Side-chain swaps in a nanobody against DsrE

The target is the DsrE protein from Aquificota: MKLLILMASNPYSADFNTMVKFAKAGIKRNDKVSIFFMANGTYCLNHDKVKELAEEGVKLYYCAHNAEERKINPPSYAESSSMYGLSKLIVEADKVINLS

The starting nanobody, numbered sequentially along its chain, is: QVQLVESGGGLVQPGGSLRLSCAASGFTFSSSSVLRIGWFRQAPGQGLEAVAAIRLKLDATYYADSVKGRFTISRDNSKNTLYLQMNSLRAEDTAVYYCAAAFRAGYSVWELYDYWGQGTLVTVSS

All structures and outcomes here are computed predictions, and none has been checked by experiment.

In the starting design, which is the first template, V109 in the binder's CDR3 loop rests against target N30 and hydrogen-bonds to it through its own backbone. What does the swap V109S do?

Result: It is predicted to weaken binding greatly, and the template stays. The variant has no reliable placement on the target. Serine keeps the same backbone groups, so the likely loss is valine's nonpolar bulk, which may hold that backbone in position beside N30.

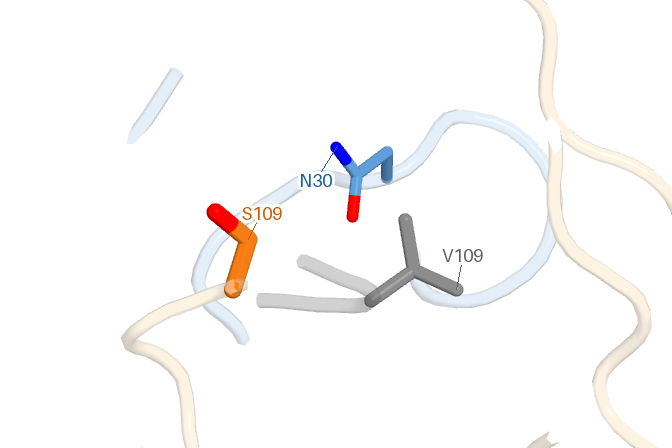
V109S laid onto the template's pose beside target N30, with the old side chain gray, the new one orange and the target blue. Throughout, dashed lines are the polar contacts of just the one model drawn; the text goes by what most predictions agree on, which may be fewer bonds.

Binder L56, in CDR2, makes no consistent contact with the target. How does L56R fare?

Result: The variant comes out far behind in the prediction, with no dependable bound arrangement. Target contacts do not explain this. Leucine may support the shape of CDR2 in a way that a long, charged arginine cannot.

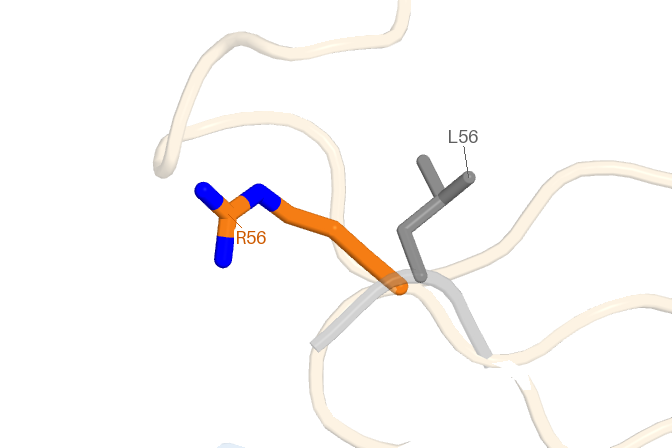
L56R laid onto the template's pose, with no target residue near enough to draw.

Binder G106, in CDR3, only grazes target E56 and G57. What happens with G106Y?

Result: The swap is predicted to be helpful, and this variant becomes the template. Y106 still only grazes the same residues. Elsewhere, binder L58 gains contact with target K24, while binder Y107 loses its packing against target V33 and K59 and its hydrogen bond to target S34. The benefit may be indirect, with tyrosine restraining a flexible loop and adjusting how the binder sits.

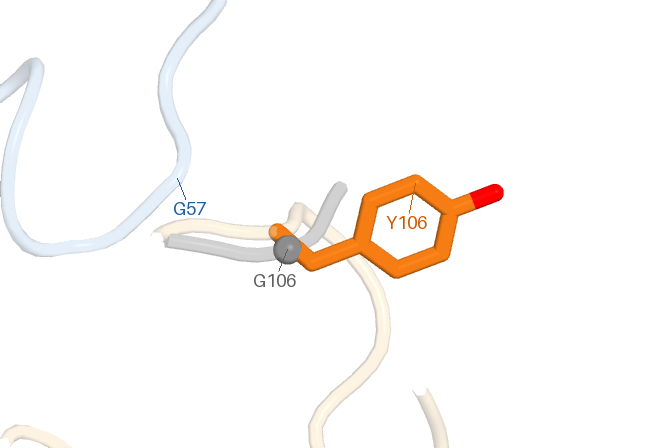
G106Y beside target G57.

Binder R55, in CDR2, lies against target I27 and donates a hydrogen bond to the backbone of target E56. What is the effect of R55S?

Result: The calculation strongly disfavors it and gives no trustworthy complex. Serine is probably too short either to cover I27 or to reach E56, and it removes a positive charge from beside an acidic part of the target.

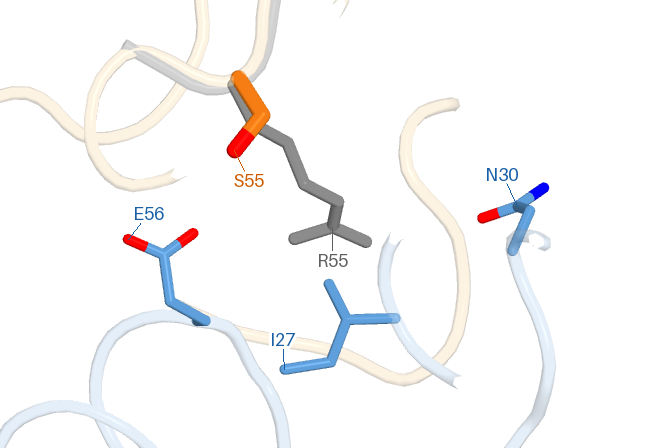
R55S laid onto the template's pose near target I27, N30 and E56.

The ring of binder Y107, in CDR3, leans on K32 in a target strand. How does Y107R compare with the template?

Result: It is expected to be a much weaker binder, and its position on the target is uncertain. An aromatic ring can lie along the hydrocarbon stem of a lysine, whereas arginine would bring a like charge close to K32, a plausible source of the penalty.

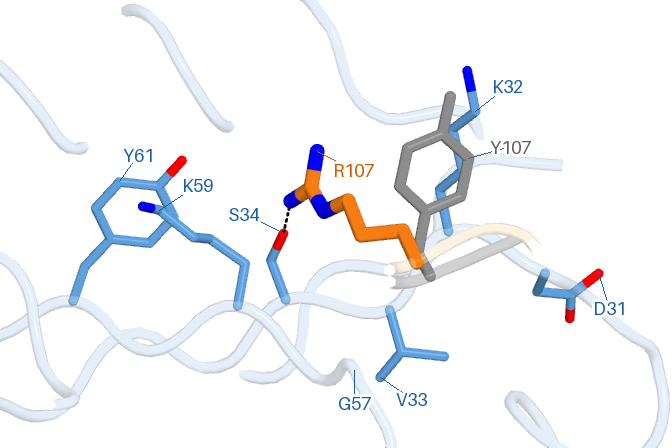
Y107R among target D31, K32, V33, S34 and K59.

Y107F removes only the hydroxyl from the binder ring that meets target K32. What follows?

Result: This variant comes out behind in the prediction, so the template keeps Y107. F107 still touches K32, and binder K57 adds a contact with target E56, so the contacts offer no clear explanation. A ring bearing a polar group may suit this charged neighborhood better than a purely hydrocarbon one.

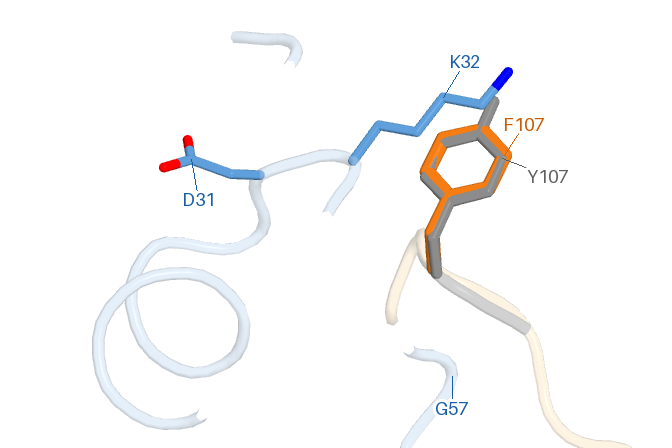
Y107F with target D31, K32 and G57.

Binder K57, in CDR2, forms a salt bridge with E55 on a target helix. What does K57A do?

Result: It is predicted to weaken binding and is not carried forward. A57 touches E55 but cannot pair with its charge. Binder L58 also loses contact with target I27, and binder Y62 loses both its hydrogen bond to the I27 backbone and its contact with target N30. The salt bridge probably helps seat this whole stretch of CDR2.

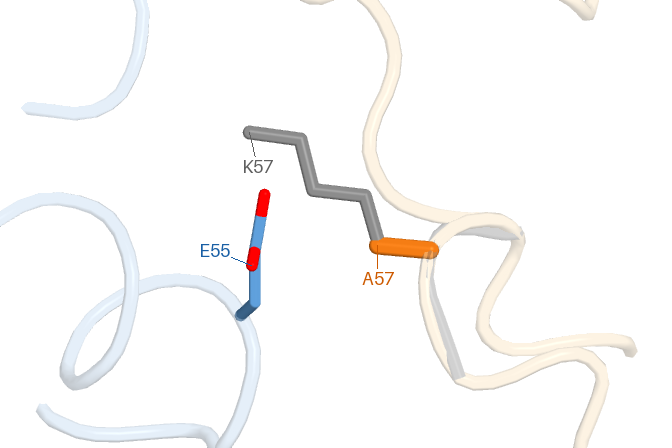
K57A beside target E55, with the template laid onto the variant's pose.

R55W puts an aromatic side chain where the binder's arginine meets target I27 and the backbone of target E56. How does it turn out?

Result: The swap is predicted to be very harmful, leaving no convincing binding mode. Taken with R55S, this suggests that neither a small polar group nor a bulky ring can replace arginine's combination of flexible reach, hydrogen-bond donors and positive charge.

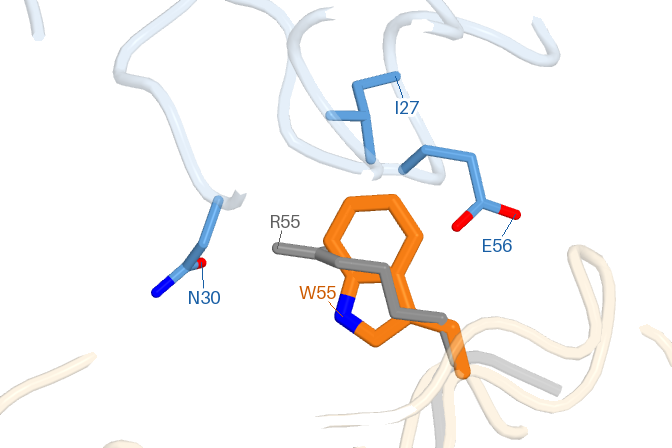
R55W laid onto the template's pose near target I27, N30 and E56.

Binder Y106 makes only glancing contact with target E56 and G57. What comes of Y106L?

Result: The variant falls far behind in the prediction and cannot be placed with confidence. Such light contacts do not account for the drop. Since glycine also supports a modelled complex, simply filling space seems not to be the point; branched leucine may fit the loop less well than a flat ring.

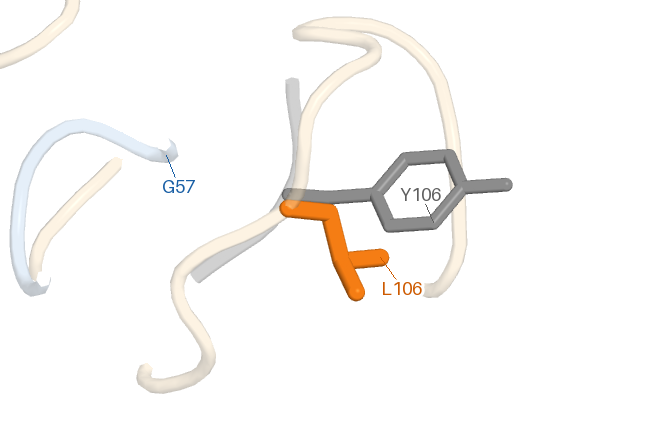
Y106L beside target G57.

Binder V109 meets target N30 through both packing and a backbone hydrogen bond. What is the effect of V109A?

Result: It is strongly disfavored by the calculation, and no well-defined complex emerges. Nonpolar alanine shares the fate of polar serine, which suggests that the lost bulk of valine matters more than the hydroxyl added in V109S.

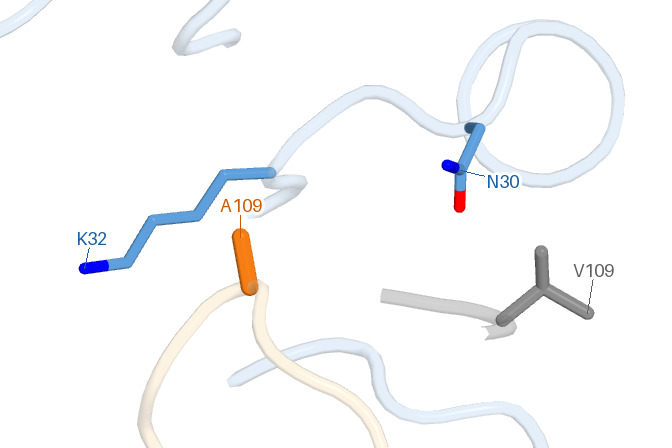
V109A laid onto the template's pose near target N30 and K32.

In the template, L58 of the binder's CDR2 nestles among the target's helical residues K24, I27 and E56. How does L58K fare?

Result: A much weaker binder is expected, with no settled position on the target. Lysine might in principle pair with E56, but it would also put a charge against nonpolar I27 and near positive K24. Leucine probably suits the site because it can pack against the hydrocarbon portions of these side chains.

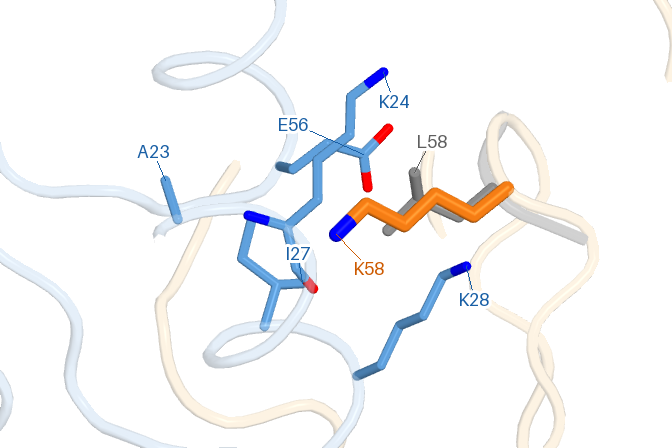
L58K laid onto the template's pose among target A23, K24, I27, K28 and E56.

Y107W enlarges the binder ring that lies against target K32. What does that do?

Result: The swap is predicted to strengthen binding, and W107 joins Y106 in the template. Tryptophan keeps the K32 contact and also reaches target D31. Its broader ring probably covers more surface while retaining a polar group, a reading that fits the poorer predictions for phenylalanine and for positively charged arginine.

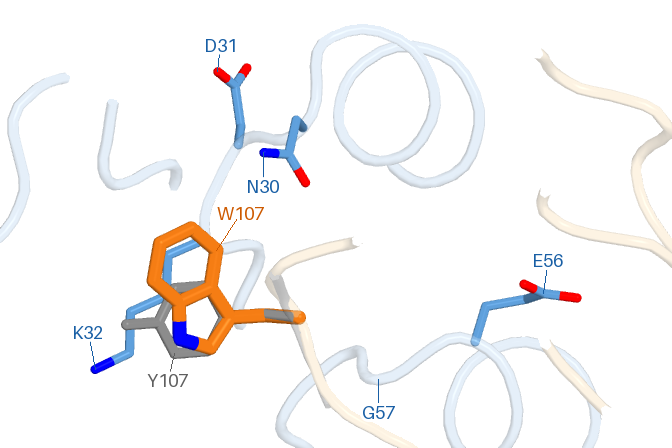
Y107W with target N30, D31, K32, E56 and G57.

Binder A105, in CDR3, sits against target E55. What happens with A105K?

Result: It is predicted to be harmful, and alanine stays. K105 still touches E55, but no salt bridge appears despite the opposite charges. Lysine may pay the cost of confining a long, well-hydrated side chain without gaining a charge pair in return.

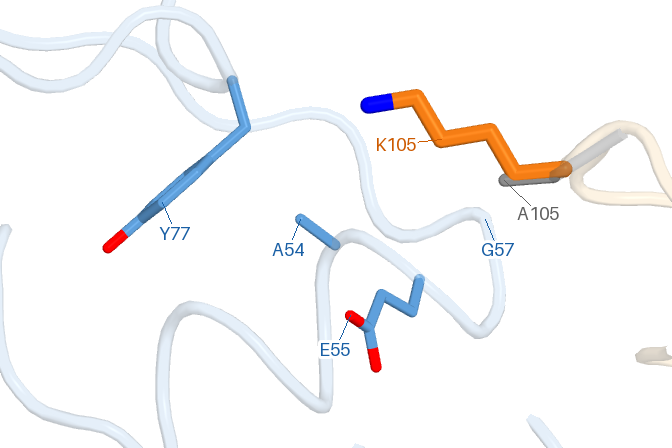
A105K near target A54, E55, G57 and Y77.

Binder S108, in CDR3, just brushes target N30. How does S108T, which adds a methyl group, compare?

Result: The variant comes out far behind in the prediction and is set aside. T108 now presses against target K32, while binder W107 loses target D31 and picks up target K59. The branched side chain may shift the neighboring tryptophan out of its preferred seat, so a new contact need not mean a better interface.

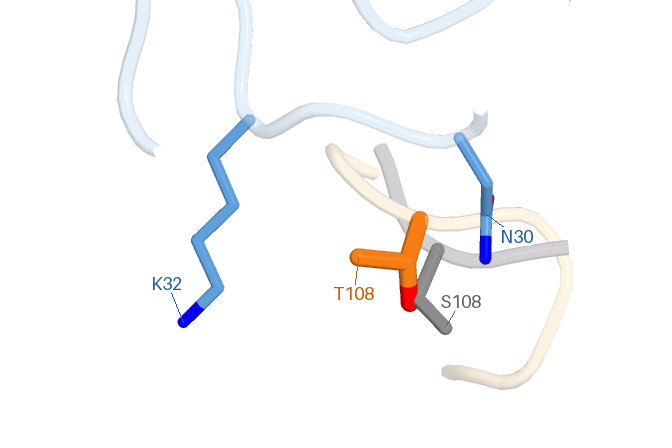
S108T with target N30 and K32.

S108Y replaces the same binder serine, at the fringe of target N30, with a large ring. What is the outcome?

Result: It is predicted to weaken binding sharply, and no credible bound arrangement is found. Threonine and tyrosine both retain a hydroxyl and both are larger than serine, so limited room is the likeliest shared problem.

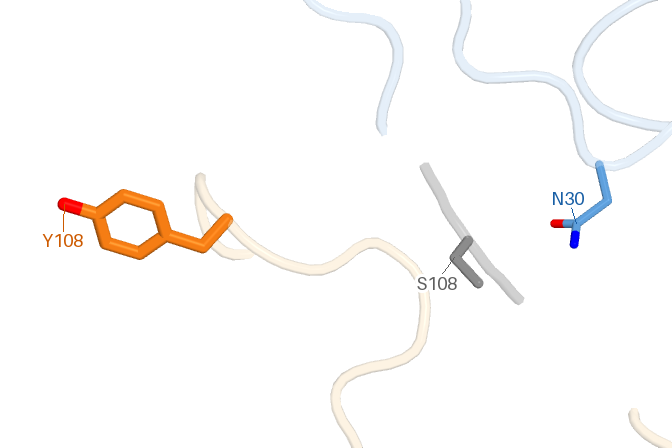
S108Y laid onto the template's pose beside target N30.

Y106P places a proline where the binder's tyrosine skims target E56 and G57. How does the prediction respond?

Result: The calculation heavily disfavors the variant and leaves its placement unresolved. Proline restricts the backbone and removes an amide hydrogen, either of which could distort CDR3. As with leucine, the effect probably concerns loop shape more than direct contact.

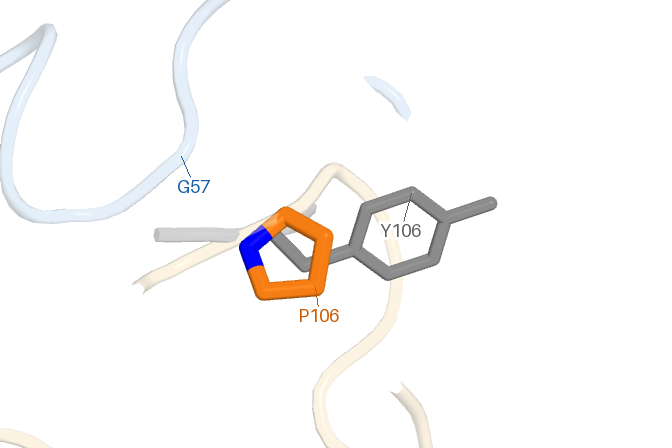
Y106P beside target G57.

Binder A60, in CDR2, scarcely reaches K28 on a target helix. What does A60I do?

Result: The variant comes out ahead in the prediction and becomes the template. I60 packs against K28, and binder W107 gains contact with target N30. Isoleucine probably spans a gap that alanine leaves open, laying nonpolar surface along the lysine's hydrocarbon stem.

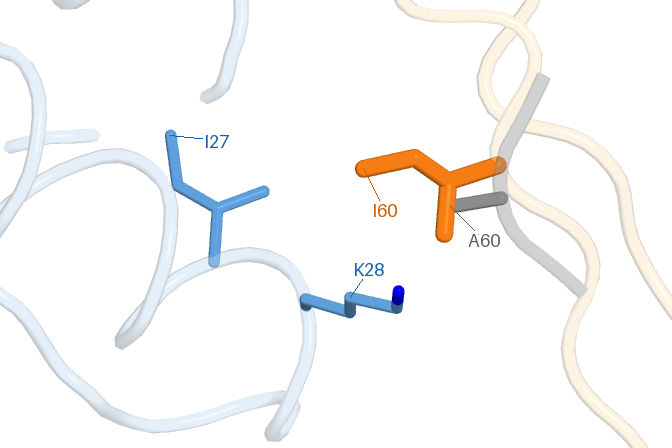
A60I with target I27 and K28.

The best design of the series carries G106Y, Y107W and A60I. It is expected to be a much stronger binder than the starting nanobody, and its interface is modelled with confidence.

Its sequence is: QVQLVESGGGLVQPGGSLRLSCAASGFTFSSSSVLRIGWFRQAPGQGLEAVAAIRLKLDITYYADSVKGRFTISRDNSKNTLYLQMNSLRAEDTAVYYCAAAFRAYWSVWELYDYWGQGTLVTVSS

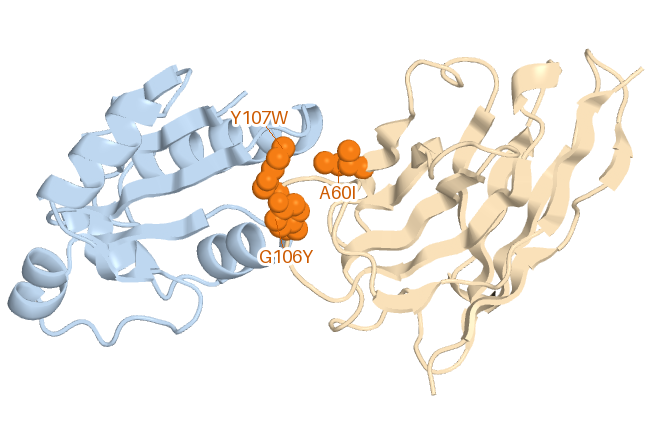
The whole final complex, with the target pale blue, the binder pale orange and the side chains that differ from the start as orange spheres.

Against this target, the predictions favor a CDR2 that combines positive charge with nonpolar packing. Binder R55 and K57 form salt bridges with target E56 and E55, respectively, and R55 also covers target I27 and hydrogen-bonds to the E56 backbone. Aliphatic side chains suit binder position 58, against target I27 and E56, and position 60, against target K28. Binder Y62, which is never varied, adds contact with K28 and a hydrogen bond to the I27 backbone.

In the binder's CDR3, the predictions favor tryptophan at 107, spread across target N30, D31 and K32, and valine at 109, packed and backbone-bonded to N30. Around them they prefer alanine at 105, tyrosine at 106 and a small serine at 108.

They disfavor removing the binder's charges at 55 and 57, adding positive charge at 56, 58, 105 or 107, stripping the polar group from the ring at 107, shrinking 109, enlarging 108, and putting leucine or proline at 106. Binder positions 56, 106 and 108 touch the target little or not at all, yet swaps there can carry large predicted costs, so sparse contact is no sign that a position is free to change.